# Nanobody swaps against a Roseicella cupin

The target is a cupin domain-containing protein from Roseicella: MHSHQVIDGTHLCFSDRCGTTARVAAQHRRQTATGPQDPKGRYAMDDVTIRPAAGRTTKPAPAASFTGTVLQDSLATPEAPSRTSATLVTFTPGARTNWHHHKTRQVLVATHGTGMVQVKGKPPRWLRAGDVAVVPPGIVHWHGAIAGQLFAHISFVETDGPDNTTWLEPVEEAEYRSVAVAPEG

The starting binder is a 122-residue nanobody: QVQLQESGGGLVQAGGSLRLSCAASGTIFPINWMGWYRQAPGKERELVAGINNEGYANYADSVKGRFTISRDNAKNTVYLQMNSLKPEDTAVYYCAVVTLERSRSGRQYLYWGQGTQVTVSS

Backbone model:
Amino acid sequence: MHSHQVIDGTHLCFSDRCGTTARVAAQHRRQTATGPQDPKGRYAMDDVTIRPAAGRTTKPAPAASFTGTVLQDSLATPEAPSRTSATLVTFTPGARTNWHHHKTRQVLVATHGTGMVQVKGKPPRWLRAGDVAVVPPGIVHWHGAIAGQLFAHISFVETDGPDNTTWLEPVEEAEYRSVAVAPEG
Amino acid sequence: QVQLQESGGGLVQAGGSLRLSCAASGTIFPINWMGWYRQAPGKERELVAGINNEGYANYADSVKGRFTISRDNAKNTVYLQMNSLKPEDTAVYYCAVVTLERSRSGRQYLYWGQGTQVTVSS
């Protein structure tokens, strides 16, 4: 009822018994679950999980794979049978990824500001909040903020193992500046 | 429809110069980026030079110091001044432009020219 005490007669509530009951419930979940759950999460999916924005931990992106300050918030991690990985990525002005490609397609949903995506050897393309870019598997590209503006997008990839992404060289400053400015109009 | 008209190609001896032009007509949207690509026989099309609406340019390593890209925004025209030409610069040269609607739709358009042949004899 309220959270504590139950009665043993039955139930059980009680500080030690409530702790014991909680431990029994935890043990029961472990006992009824088949071993380590490589197809994990199946019983945890009997209701929706809400992950409040205020509870997310923001982490800097790896400096080896990005230029400038880039921040990442994990939104969804793969849990079998789901392979979905979703990350909110925030680029400070001038910040961008290295050239890279994925084994699976990458979907970028712009949420804030104006950014750039460019496939190697192709003309540049802008992303504005609400725009979606779909980059096919194996296609070398980069994305990031235009100069002078913060940019954020959600990145969706399907994880095909720990080496889904191949990171290449940084986008040089002169190359970046030749494309990543605010569009006129 | 936007139309791109390249001109200025031709046959030139090694060490010579050519100036390519590409005029864009029929657009009601700003041209946000303009570039030159080239494709030699048996090779993939490659970027030669690009220039944004603020005049910042980027060049392929193979042409740095020899080629200069510029644009005239009043005429919607991009130029490629090609100096110290080498036989390996022989290719069909293509103009490309990117336009972006300011409207709520925000559509982006990429246009390619039909190409102009540059042949550099040894």

The site includes the target's G121–P124 loop, the strand carrying R125, W126 and R128, a helix around R177 and S178, and the tail from V181 to G185. Numbering is sequential along each chain, not an antibody scheme, and every swap is in the binder. All structures and binding outcomes here come from computation, not measurement. Each round starts from the template, the best design so far, and is compared with it.

## The edge of CDR3

Round 1 makes L110D in CDR3, where the leucine rests against target P123. Predicted affinity is higher, and D110 enters the template. The aspartate keeps the proline contact and forms a salt bridge with target R125, a charge pairing that leucine cannot offer and that probably explains the gain.

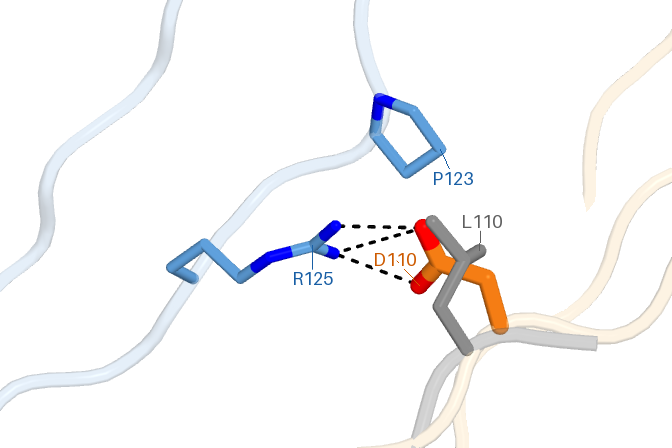
L110D beside P123 and R125, with the old side chain gray, the new one orange and target residues blue. Dashes in these pictures mark polar contacts in a single prediction; the text goes by what most predictions agree on, which may be fewer bonds.

## CDR1 and CDR3 around target W126

Round 2 tries N32L in CDR1, where the asparagine lies against target W126 and P183. The swap is expected to reduce affinity. Leucine touches the same residues, but binder P30 and R102 lose contact with the tail. A small polar amide may suit this spot beside the tail's backbone better.

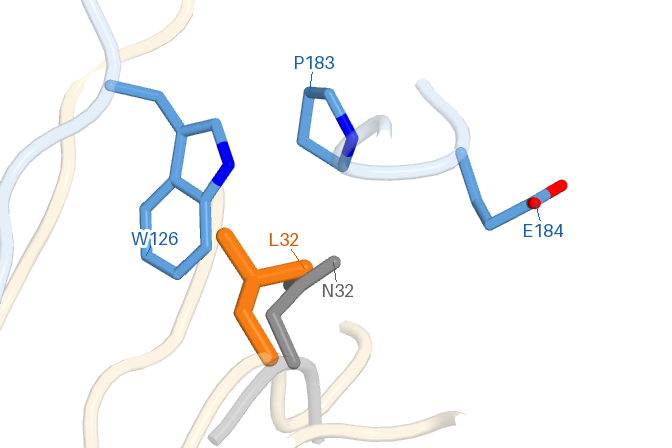
N32L with target W126, P183 and E184.

Round 3 combines N32Y with L100A, changing that same asparagine and a CDR3 leucine that touches target P183. The pair is predicted to bind worse. Y32 reaches further, to target M116, and hydrogen-bonds to the backbone of V179 and V181, while A100 only grazes the target. Lost packing at 100 may outweigh these additions, but either swap could be responsible.

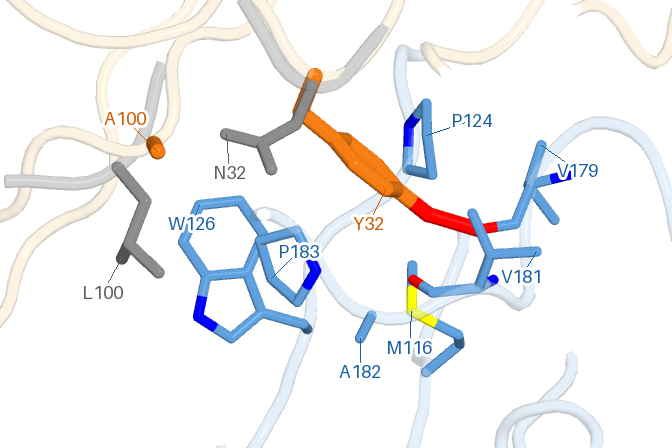
N32Y and L100A with target residues including W126, V179, V181 and P183.

Round 4 tests V98I in CDR3, whose valine sits against target P123 and W126. Predicted affinity is lower. Isoleucine keeps both contacts and adds target P124, so the contacts do not explain the drop; the extra methyl may crowd a snug space.

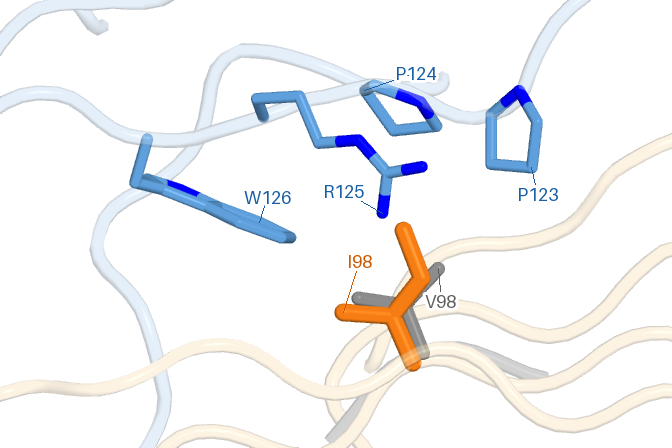
V98I with target P123, P124, R125 and W126.

Round 5 pairs A57P in CDR2 with L100F. The alanine skims target A174 and S178, and the leucine touches P183. Together the swaps are expected to enhance affinity, and both are kept. P57 stays marginal, while F100 spreads across target W126, R128 and P183. The broad ring is a plausible cause, though proline could also help by stiffening CDR2.

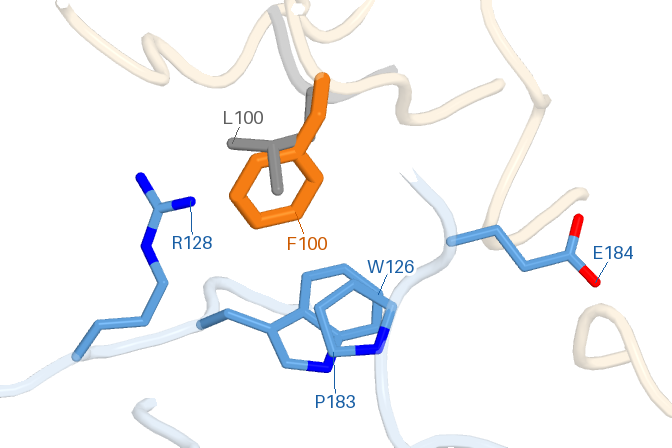
L100F with target W126, R128, P183 and E184.

Round 6 applies F100L and D110L, replacing that ring and the aspartate paired with target R125. This design is predicted to bind worse. L100 does not reach target R128, and L110 touches P123 without a salt bridge. The result fits round 1, but does not isolate the ring's contribution.

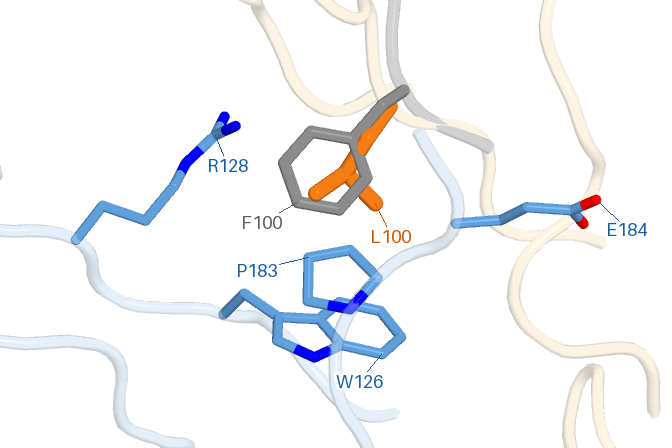
F100L with target W126, R128, P183 and E184.

## The base of CDR2 and the middle of CDR3

Round 7 introduces G50L in CDR2, where glycine makes only glancing contact with target S178. Predicted affinity is much lower. Leucine just brushes target V179, and binder N53, E54 and Y56 each lose a contact. The added bulk probably shifts CDR2 from its position along the helix and tail.

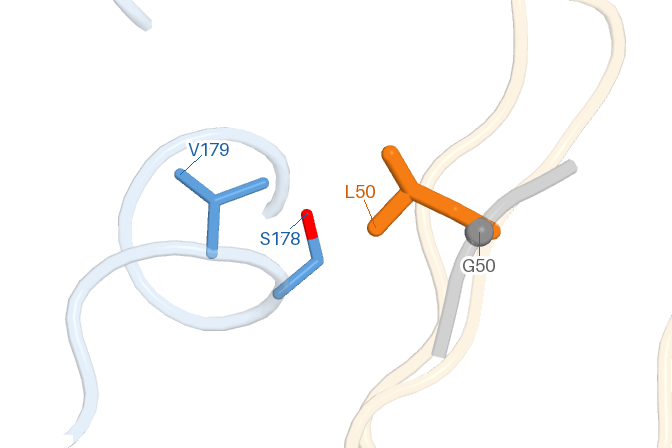
G50L with target S178 and V179.

Round 8 makes R104P at a CDR3 position with no consistent target contact. Predicted affinity is essentially unchanged, and the template keeps R104. Proline finds no partner either. Some CDR2 contacts drop away, but the arginine side chain itself appears to contribute little.

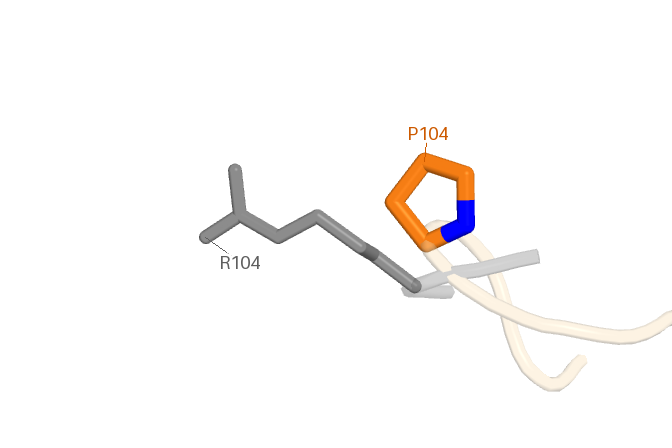
R104P, with no target residue near enough to draw.

Round 9 joins G106P to D110L. The CDR3 glycine skims target R128, and the aspartate pairs with R125. The combination is expected to reduce affinity sharply. P106 makes no lasting contact, and the salt bridge is gone. Proline may also restrict a bend that glycine allows, though its share of the loss is unknown.

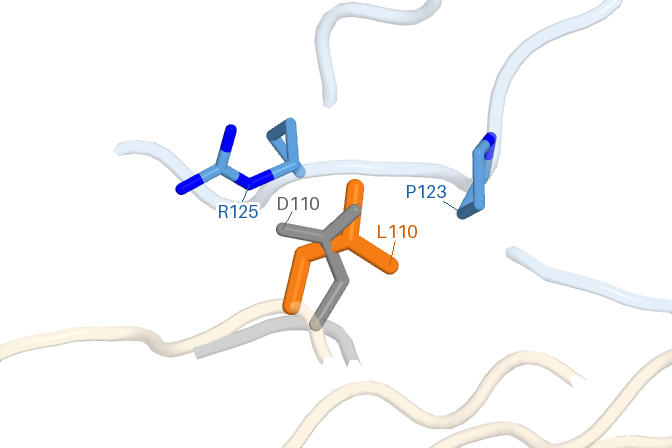
D110L with target P123 and R125.

## The proline loop and neighbouring contacts

Round 10 tests A96L at the start of CDR3, where alanine only just reaches target P123. The design is predicted to bind better and becomes the template. Leucine settles against the proline ring, and framework residues Y37 and L47 gain contacts with target G121, Y37 through a backbone hydrogen bond. Filling a hydrophobic gap seems to outweigh some lost CDR2 contacts.

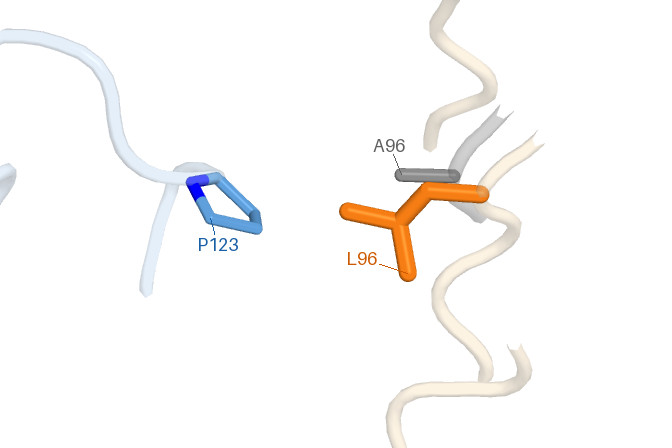
A96L with target P123.

Round 11 combines P30Y in CDR1 with N52L in CDR2. The proline lies against target E184 and G185; the asparagine hydrogen-bonds to the backbone of R177 and S178 and touches V181. Predicted affinity falls steeply. The complex cannot be modelled reliably, so the new contacts are unknown. Leucine's side chain cannot supply those hydrogen bonds, but the tyrosine may be just as disruptive.

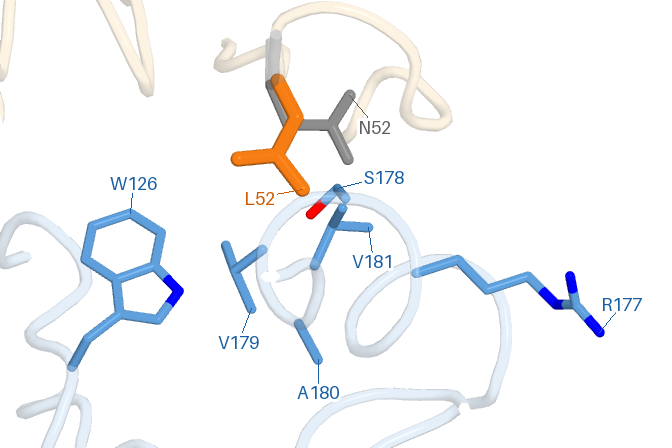
N52L with target W126 and R177 through V181.

Round 12 applies L96A and D110L, changing the residues that meet target P123 and R125, respectively. The pair is predicted to bind much worse. A96 loses hold of the proline, and L110 touches it but offers R125 no charge. Each swap undoes an earlier predicted gain, so both probably contribute.

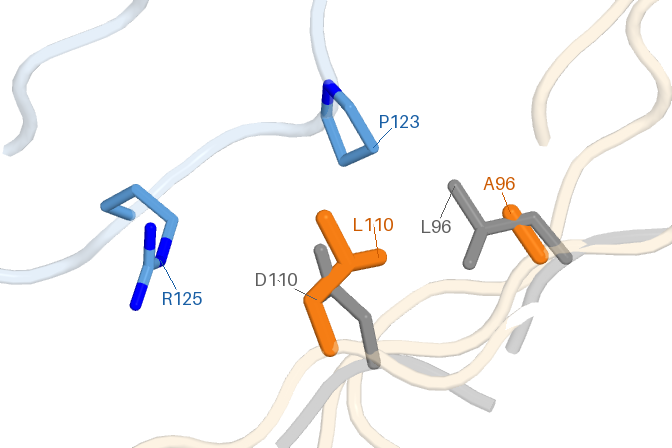
D110L and L96A with target P123 and R125.

Round 13 tries W33V with Q108W. The CDR1 tryptophan covers target P123 and P124, while the CDR3 glutamine lies along R125 and W126 and hydrogen-bonds to the W126 backbone. A large reduction in affinity is expected. No dependable binding arrangement emerges. Removing a broad ring from the prolines or forcing one against the strand could each be the cause.

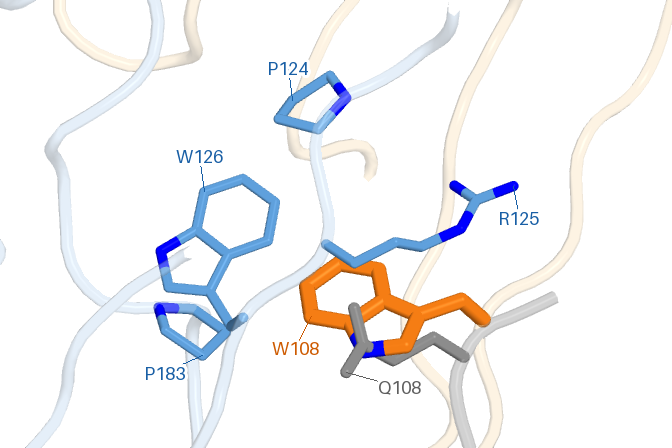
Q108W with target P124, R125, W126 and P183.

## Aromatic positions and the tail

Round 14 pairs Y56S with F100Y. The CDR2 tyrosine touches and hydrogen-bonds to target R177, and the phenylalanine contacts W126, R128 and P183. Predicted affinity is higher, so both swaps carry forward. S56 only grazes the helix, and Y100 keeps W126 and P183 but not R128. The contacts do not explain the gain, and neither swap can be credited alone.

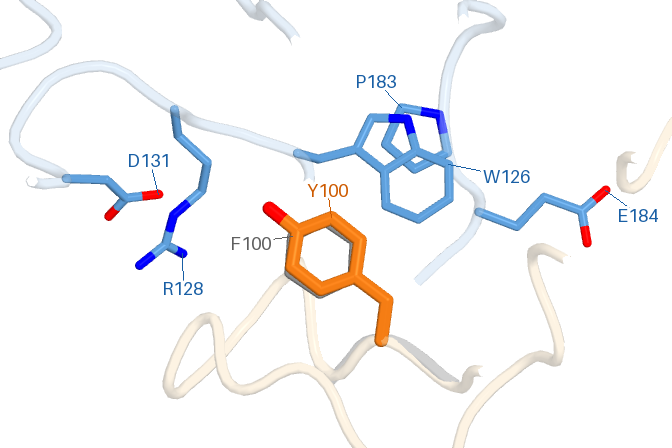
F100Y with target W126, R128, D131, P183 and E184.

Round 15 makes W33F and P57N. The tryptophan covers target P123 and P124, and the proline skims A174 and S178. This design is predicted to bind far worse. F33 touches target P124 and V179 but loses P123, and binder Y37 and V98 also lose contacts with that loop. N57 remains marginal. The smaller ring may seat the loop poorly, although a more flexible CDR2 could also matter.

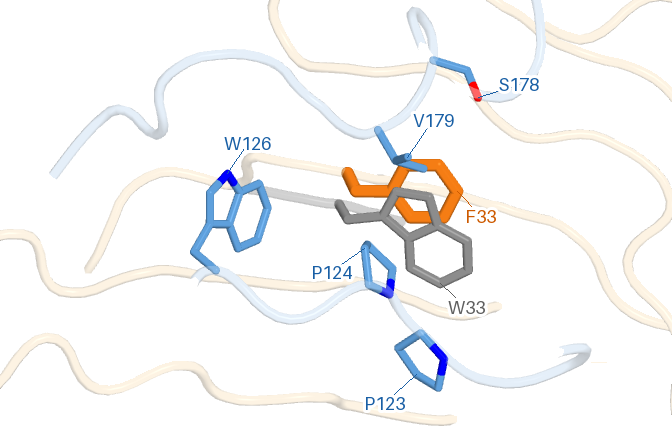
W33F with target P123, P124, W126, S178 and V179.

Round 16 tests P30T, where the proline meets target E184 and G185. The swap is expected to reduce affinity. Threonine keeps only E184, while binder R102 loses target P183 and binder S103 loses its hydrogen bonds to G185. Proline probably helps hold the tail where CDR3 can reach it.

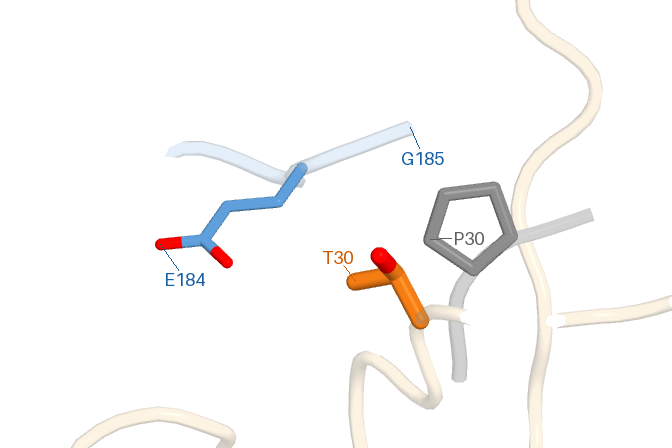
P30T with target E184 and G185.

## Facing target R125

Round 17 makes D110Y, replacing the aspartate in the salt bridge to target R125. Predicted affinity is far lower. Tyrosine touches target P123 and R125 and hydrogen-bonds to R125 and the P124 backbone, but binder R102 and S103 lose tail contacts. A bulky neutral ring appears to be a poor substitute for a compact charge.

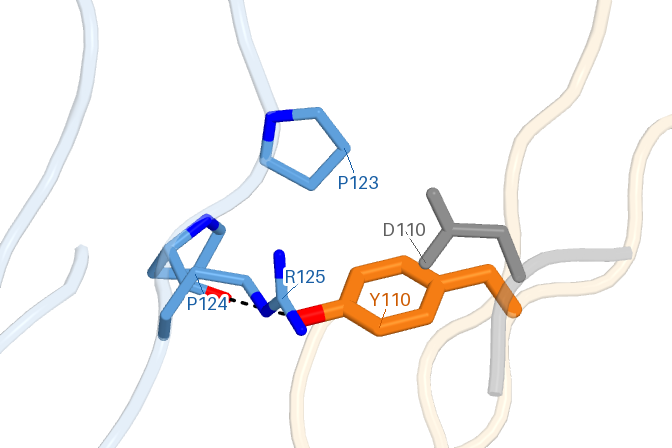
D110Y with target P123, P124 and R125.

Round 18 tries D110E, lengthening that same salt-bridging side chain by one methylene. The design is predicted to bind much worse. Glutamate keeps the bridge and touches target P123, yet binder R102 and S103 lose contacts with R128 and the tail. Charge alone is evidently not enough; the longer reach may displace CDR3.

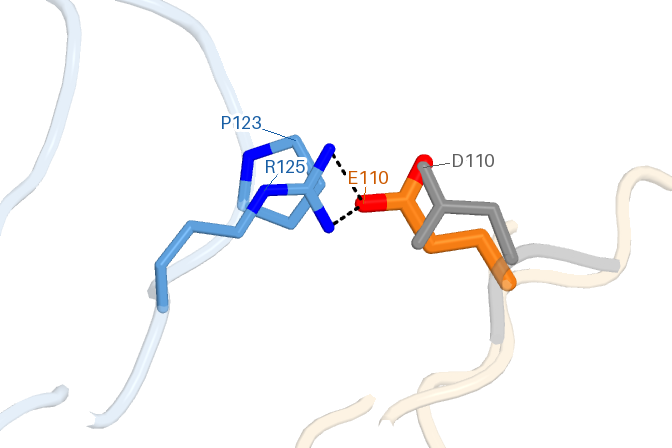
D110E with target P123 and R125.

## The resulting interface

The best design is the template from round 14, carrying Y56S, A57P, A96L, L100Y and L110D. Its interface is modelled with confidence, and it is predicted to bind far better than the starting nanobody.

Its sequence is: QVQLQESGGGLVQAGGSLRLSCAASGTIFPINWMGWYRQAPGKERELVAGINNEGSPNYADSVKGRFTISRDNAKNTVYLQMNSLKPEDTAVYYCLVVTYERSRSGRQYDYWGQGTQVTVSS

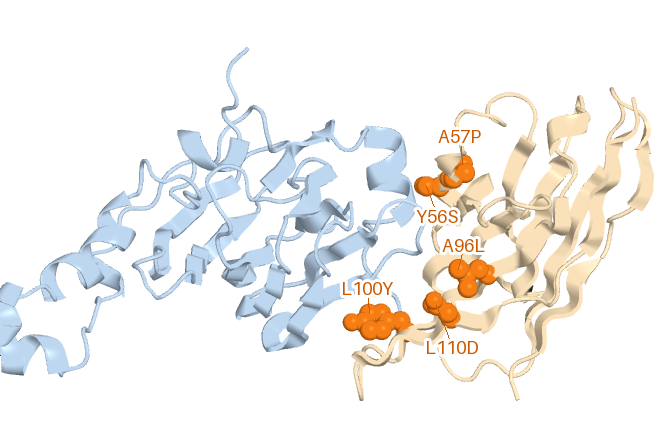
The final complex, with the target pale blue, the binder pale orange and side chains that differ from the start as orange spheres.

## What this target wants

The predictions favor a short acid opposite target R125: aspartate at binder position 110, rather than leucine, tyrosine or even glutamate. Around target P123 they favor closely fitted hydrophobic side chains, with leucine at 96 and valine rather than isoleucine at 98. Tryptophan at 33 also looks worth keeping, though it changes only in paired swaps.

Against target W126 and P183, the favored designs have asparagine at 32 and an aromatic ring at 100, the latter also supported only by paired swaps. P30 sits against the tail's end, and CDR3 residues 102–105 hydrogen-bond to the tail and R128, largely through backbone atoms. N52 and Q108 supply hydrogen bonds to the target's helix and strand backbone, while a large side chain at 56 appears dispensable.

The predictions argue against bulk at G50, larger side chains at N32 and swaps that pull CDR3 off the tail. In these models, extra local contacts often fail to pay when the fit elsewhere suffers.